# Substitutions in a minibinder against nucleoside 2-deoxyribosyltransferase

The target was nucleoside 2-deoxyribosyltransferase from Candidatus Paceibacterota.

Target sequence: MKLFFSTTPRVKAVYPDSIDRIYKKLHKLPYELTEKYIEHAKCDELDSWSIEKKTQYNIDSTKAIASSDVCVFETSIPSLGVGHMLHHCISINKPVVAFFQGGRVPFMLDVENNSCVFPVEYDNINLEEELVFGIKMAVEEQKQIRLNVLISAEMNQHIGEVAKIKRMSKSGFIRWLVDNYKLSE

Starting binder sequence: MKLTIKPESEDLGNGILRVTVTVTDDEGNEAIATVIRDVKTNTILSVSIFNVNDGDFDIKAYPPDDASFLHLVIRYGGRLFIKRIKVN

In silico complex, binder last:
Amino acid sequence: MKLFFSTTPRVKAVYPDSIDRIYKKLHKLPYELTEKYIEHAKCDELDSWSIEKKTQYNIDSTKAIASSDVCVFETSIPSLGVGHMLHHCISINKPVVAFFQGGRVPFMLDVENNSCVFPVEYDNINLEEELVFGIKMAVEEQKQIRLNVLISAEMNQHIGEVAKIKRMSKSGFIRWLVDNYKLSE
Amino acid sequence: MKLTIKPESEDLGNGILRVTVTVTDDEGNEAIATVIRDVKTNTILSVSIFNVNDGDFDIKAYPPDDASFLHLVIRYGGRLFIKRIKVN
């Protein structure tokens, strides 16, 4: 399996130990990393890049994202480049983990229908476990389909009443119905 | 939107833990999830959800390695919330 990991190099000035721990953990996992530059980039390196180098990095990153099974972005430090790549993943329905600390949820996660974006907050204690969990959820949820249906108010009320009796969410009850439906004549 | 999550746990014996999680949004919509956990095998045995109001919280639970915590994956209002909560 292939994994695209990126962050803004500026995060290395604020959370240097966290980024090192992320890379050390990713290298122990059975994933091929498709992004090749950020691990060794200095914290201010992108500011020194020419327009040509930034353009080539964006091209390479787009190709790497397309070839990856899952994407992970460390988003603790706001970045237009990371935000653009994350939005691209959403637009092509690529599973993506937004991995952050510091209590601030990335602003892109406030929009509706972010079903392929997995916001995972970590701290200095739980970083490695949360990274693995986020990747697992994003990969396992990759094949879920959002089904939008119109139903009558009466049908919606009935679903809600039965779901409460069965101690399920409405969605859980619908999944249960499908799982337990038996074709009969 | 912002969720308030209040866990309470009860030891049922033989390594079985019942975690009752109250989830509330900032408008007062509430759900109560009951999670039955086997800490000896580090597994989730069941999750039941009671939506108290007209809200429709969909809650899944996952066991981290540290049994004093629980992972919650909450879908509500078109949003996804992933929380690691301390349960004892």
């Amino acid at each position: 399996m292939k994994l695209f990991f990126s962050t803004t190099p500026r995060v290395k000035a604020v959370y240097p130990d966290s980024i090192d721990r992320i890379y050390k953990k990713l290298h122990k996992l059975p994933y091929e990393l498709t992004e090749k530059y950020i691990e060794h980039a200095k914290c201010d390196e992108l500011d020194s890049w020419s327009i040509e180098k930034k353009t080539q990095y964006n091209i390479d990153s787009t190709k790497a994202i397309a070839s990856s099974d899952v994407c992970v972005f460390e988003t603790s430090i706001p970045s237009l480049g990371v935000g653009h790549m994350l939005h691209h993943c959403i637009s092509i329905n690529k599973p993506v983990v937004a991995f952050f600390q510091g209590g601030r949820v990335p602003f892109m996660l406030d929009v509706e229908n972010n079903s392929c974006v997995f916001p995972v907050e970590y701290d200095n204690i739980n970083l490695e476990e949360e990274l693995v969990f986020g990747i697992k959820m994003a990969v396992e949820e990759q094949k879920q389909i959002r089904l939008n249906v119109l139903i009558s108010a009466e049908m919606n009320q009935h679903i809600g009443e039965v779901a409460k009796i069965k101690r399920m969410s409405k969605s859980g009850f619908i999944r249960w119905l499908v799982d337990n439906y038996k074709l009969s004549e | 939107m912002k969720l308030t999550i209040k866990p309470e746990s009860e030891d049922l014996g033989n390594g079985i833990l019942r975690v009752t999680v109250t989830v509330t949004d900032d408008e007062g919509n509430e759900a109560i999830a009951t999670v039955i956990r086997d800490v000896k095998t580090n597994t989730i045995l069941s999750v039941s959800i009671f939506n108290v109001n007209d809200g429709d919280f969909d809650i899944k639970a996952y066991p981290p390695d540290d049994a004093s915590f629980l992972h919650l994956v909450i879908r509500y209002g078109g949003r996804l919330f992933i929380k690691r909560i301390k349960v004892n």

All structures and outcomes were computed rather than measured, with each substitution's effect inferred from how a structure prediction model rated the interface.

## N53→F/D58→N/P64→V/H71→A

The first mutant changed four binder residues. D58 had hydrogen-bonded to target S169 and formed a salt bridge with R175, while H71 had hydrogen-bonded to target E130 and rested against F133. N53 and P64 had only grazed the target.

Predicted affinity decreased sharply. The binder could no longer be placed reliably, and no single substitution could be blamed from this mutant alone. The starting design remained the template, the best design so far.

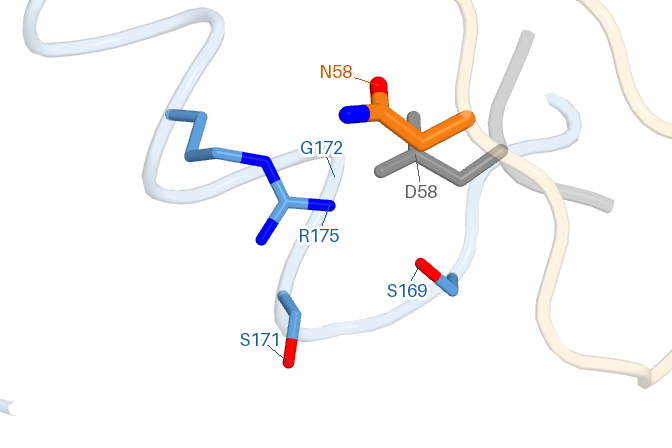
D58→N beside target S169, S171, G172 and R175, with the old side chain gray, the new one orange and target residues blue. Throughout, dashed lines are the polar contacts of just the one model drawn; the text counts only contacts that most of the models share.

## D56→Y

Binder loop residue D56 had lain against target K170 and hydrogen-bonded to its backbone. With tyrosine there, predicted affinity fell steeply, and no dependable binding mode emerged. The bulky ring probably could not reproduce the short aspartate's backbone contact.

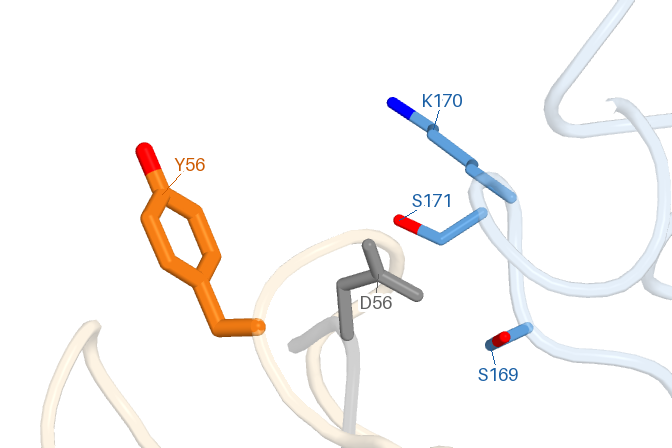
D56→Y with target S169, K170 and S171.

## D58→N

This mutant isolated the substitution at D58, the strand 5 partner of target S169 and R175. The result was a large decrease in predicted affinity, with the binder's placement uncertain. Asparagine keeps aspartate's size but lacks its charge, suggesting that the salt bridge to R175 mattered.

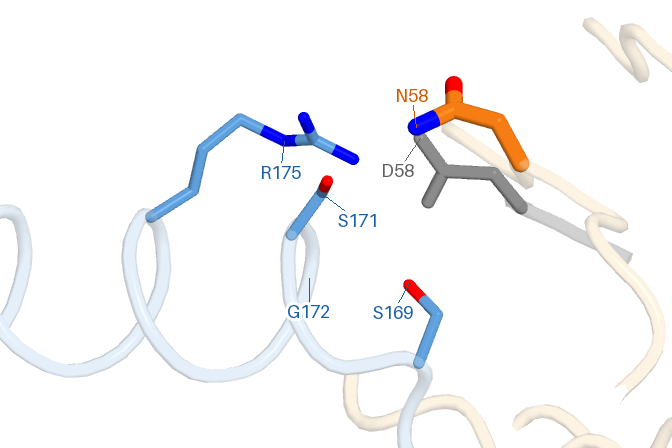
D58→N with target S169, S171, G172 and R175.

## D65→L

In a binder loop, D65 had made a backbone hydrogen bond to target E129, bringing their negative side chains close together.

Predicted affinity increased, and this mutant became the template. Leucine nestled against target V132 and F133, and elsewhere binder R79 gained a salt bridge to target D110. Exchanging charge repulsion for nonpolar contact probably helped.

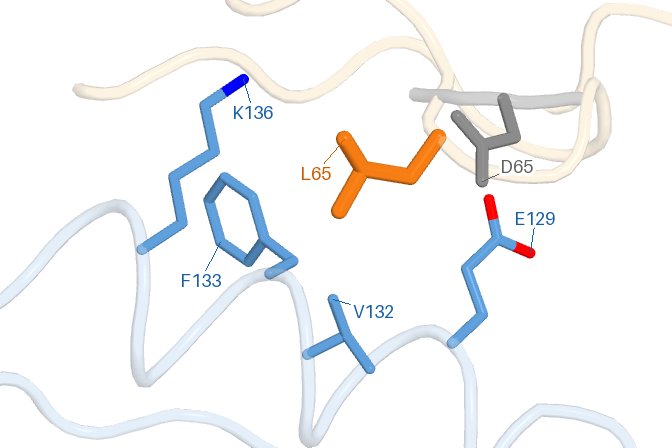
D65→L with target E129, V132, F133 and K136, the old binder overlaid on the new pose.

## G78→Y

The binder's loop glycine G78 had only brushed target E112. Tyrosine left predicted affinity essentially unchanged and was not kept. Its ring reached target R146, but binder K60 and Y62 lost their bonds to target E141, perhaps offsetting the gain.

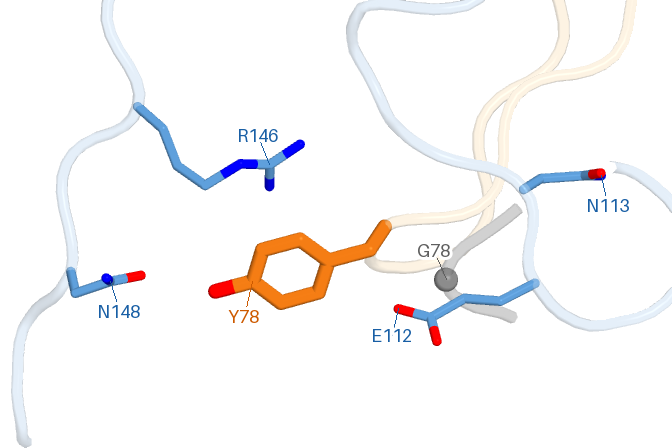
G78→Y with target E112, N113, R146 and N148.

## K60→R

On binder strand 5, K60 had formed a salt bridge with target E141 and a hydrogen bond with Q144. Predicted affinity decreased, so lysine stayed. Arginine preserved the salt bridge but not the hydrogen bond, and binder L65 lost contact with target F133. The broader charged group may have fitted less well.

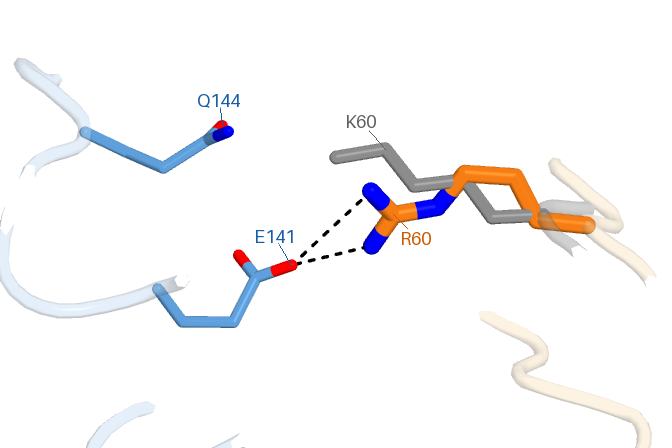
K60→R with target E141 and Q144.

## R84→Q

R84, on binder strand 7, had paired with the acidic target residues D123 and E130. Predicted affinity held about level, and the template was retained. Glutamine hydrogen-bonded to target N126 and lay against E130, so neutral polar contacts could apparently stand in for these salt bridges.

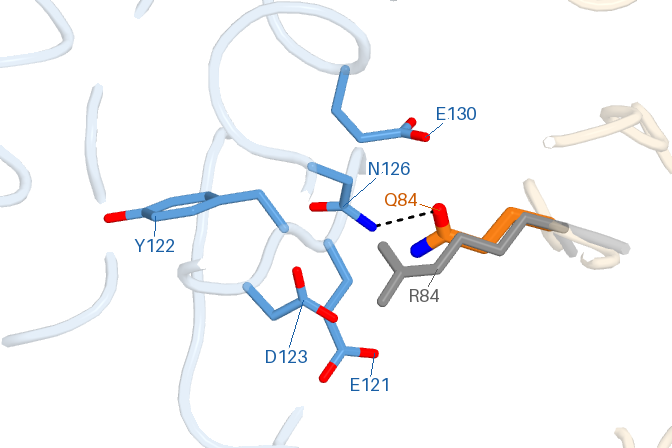
R84→Q with target D123, N126 and E130.

## L80→I

Also on strand 7, L80 had rested against target F118. An increase in predicted affinity made the isoleucine mutant the new template.

I80 touched target S115 and P119 as well as F118, suggesting that branching nearer the backbone suited this surface. Contacts also shifted elsewhere: binder K60 left target E141 and ended up near the like-charged R175.

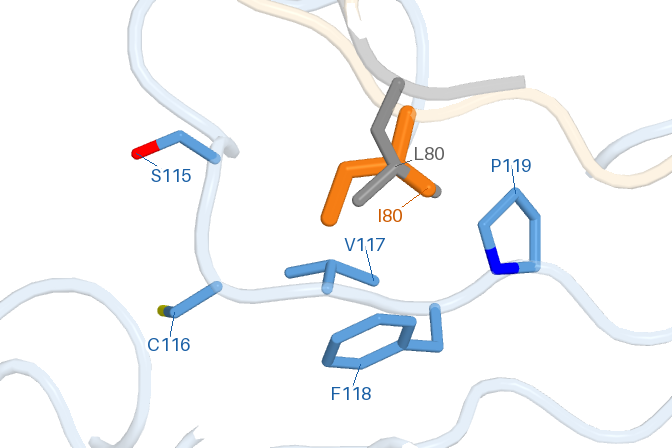
L80→I with target S115, F118 and P119.

## I80→F

Phenylalanine next replaced the isoleucine that had contacted target S115, F118 and P119. Predicted affinity went down, and I80 was kept. The ring held on to F118 and reached target E141 but gave up S115 and P119, while binder R75 lost its hydrogen bond to the S115 backbone. Shape seemed to matter more than hydrophobic bulk.

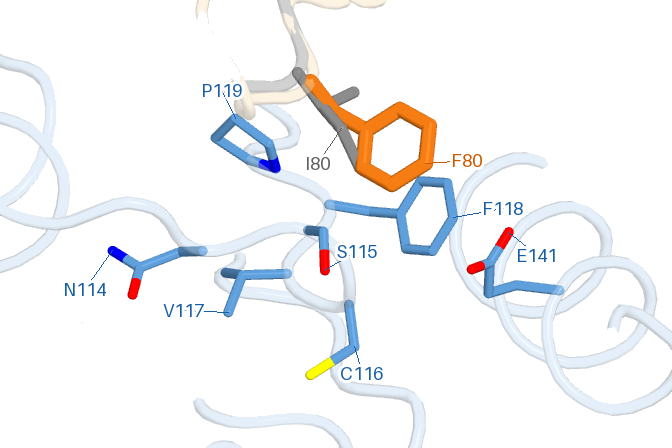
I80→F with target S115, F118, P119 and E141.

## F50→Y

F50, on binder strand 4, had leaned on target K164 and R167. Adding a hydroxyl made no appreciable difference to predicted affinity, so phenylalanine stayed. Tyrosine touched the same residues, suggesting that the shared ring did the work.

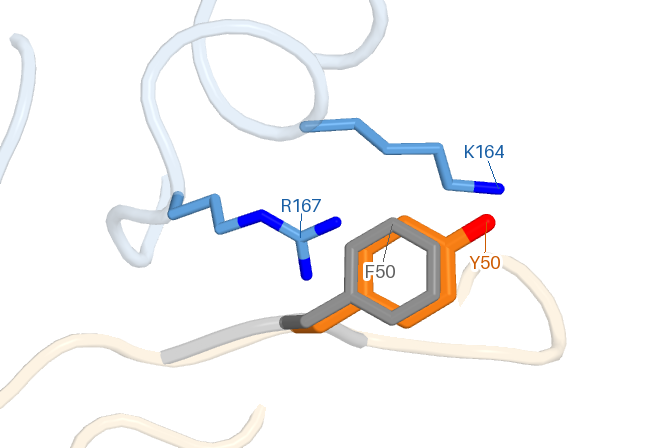
F50→Y with target K164 and R167.

## K60→E/A67→N/G78→T/I80→F

In the template, K60 sat near target R175, and the A67 backbone hydrogen-bonded to target E129. G78 skimmed the target's N113–S115 loop, while I80 contacted target S115, F118 and P119.

Predicted affinity dropped greatly, and the mutant was discarded. E60 and N67 made no consistent target contacts, T78 made only glancing ones, and F80 retained just target F118. I80→F had been unfavorable alone and probably contributed, but the other substitutions' shares were unresolved.

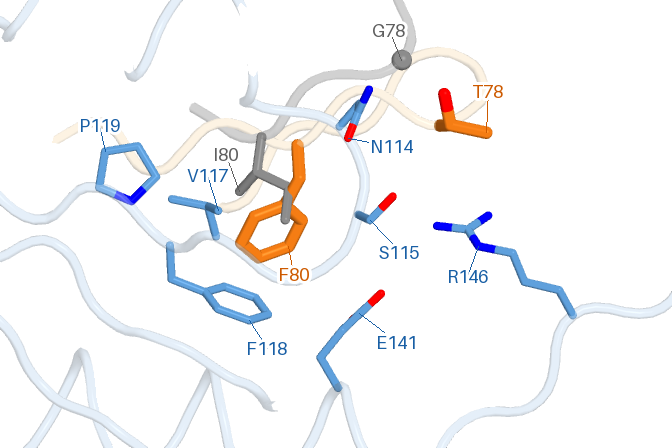
I80→F and G78→T with target N114, S115, F118, P119 and R146.

## P64→A/L65→T/A67→M/I82→M

Three of these substitutions fell in one binder loop. P64 had lacked a stable partner, L65 had touched target E129, V132 and F133, and the A67 backbone had bonded to E129. On strand 7, I82 had contacted target F118 and F133.

Together they increased predicted affinity, and all four entered the template. M82 spread across target F118, P119, V120, F133 and M137. T65 gave up leucine's packing but kept the backbone bond to target E129 and added a side-chain hydrogen bond to it. A64 and M67 made little contact. Flexible methionine may have filled the hydrophobic patch better, and neutral threonine may have suited E129, but neither was tested alone.

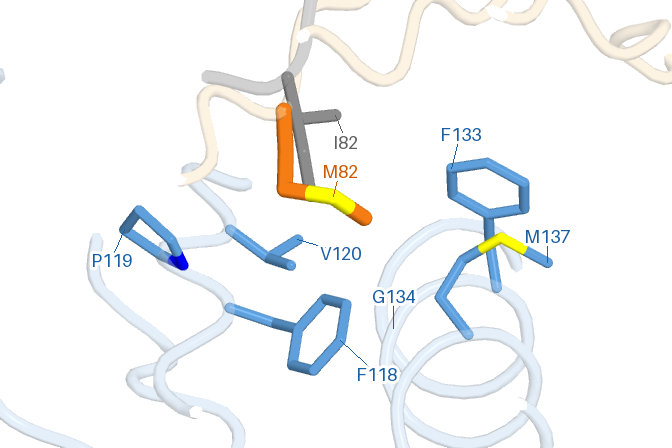
I82→M with target F118, P119, V120, F133 and M137.

## N53→G

Binder loop residue N53 had made only marginal contact with target K164. Predicted affinity was about the same with glycine, which was not carried forward. Its backbone hydrogen-bonded to K164, but the contacts did not explain why this brought no benefit.

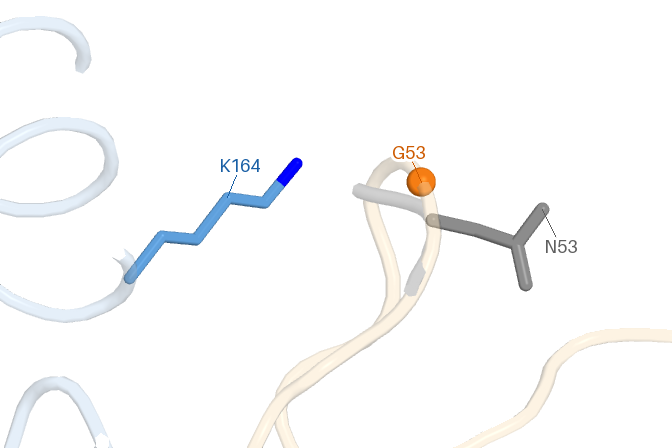
N53→G with target K164.

## N53→S/Y62→N/A64→L/R79→A

Binder Y62 had rested on target F133 and M137, and binder R79 had formed a salt bridge with target D110. N53 and A64 had lightly touched target K164 and E129, respectively.

A large decrease in predicted affinity left the template in place. N62 retained only target F133, and A79 had no lasting partner. S53 remained peripheral, while L64 settled against target E129. Losing the aromatic ring, the salt bridge or both was a plausible cause.

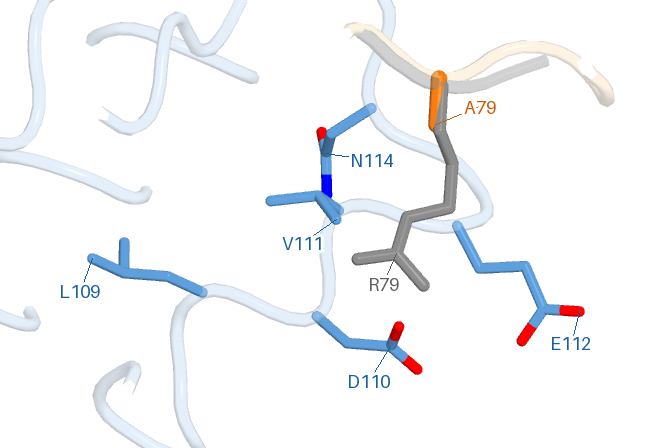
R79→A with target L109, D110, E112 and N114.

## S48→Q

On binder strand 4, S48 had sat against target R167 and hydrogen-bonded to it. Predicted affinity scarcely moved, and serine was retained. Glutamine kept the packing without the hydrogen bond, which therefore seemed dispensable.

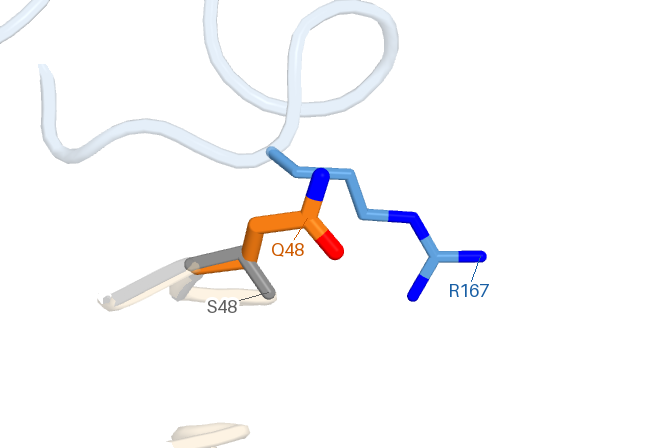
S48→Q with target R167.

## The final design and what the target wants

The best design carried P64→A/D65→T/A67→M/L80→I/I82→M relative to the start. Its predicted affinity was far higher, and its interface was modelled with confidence.

Final binder sequence: MKLTIKPESEDLGNGILRVTVTVTDDEGNEAIATVIRDVKTNTILSVSIFNVNDGDFDIKAYPATDMSFLHLVIRYGGRIFMKRIKVN

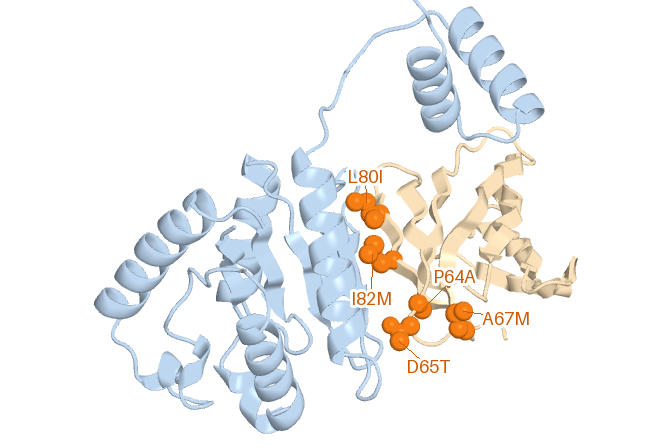
The final complex, with the target pale blue, the binder pale orange and side chains that differ from the start as orange spheres.

The predictions favored aspartates at binder positions 56 and 58, facing target K170, S169 and R175. Nearby, the binder's I49 backbone paired with target R167 and M168, and either phenylalanine or tyrosine served at position 50.

Against the target's hydrophobic patch around F118, F133 and M137, they favored well-fitting side chains, notably isoleucine at 80. Binder Y62, V73 and M82 also covered this patch, though their individual contributions were not isolated. Position 65 did better uncharged beside target E129. Around the patch, binder H71, R75 and R79 met the target's acidic E130, E141 and D110, respectively.

The predictions argued against tyrosine at 56, removing the charge at 58, arginine at 60, aspartate at 65 and phenylalanine at 80. The single substitutions tried at 48, 50, 53, 78 and 84 made little difference, even when they added a contact.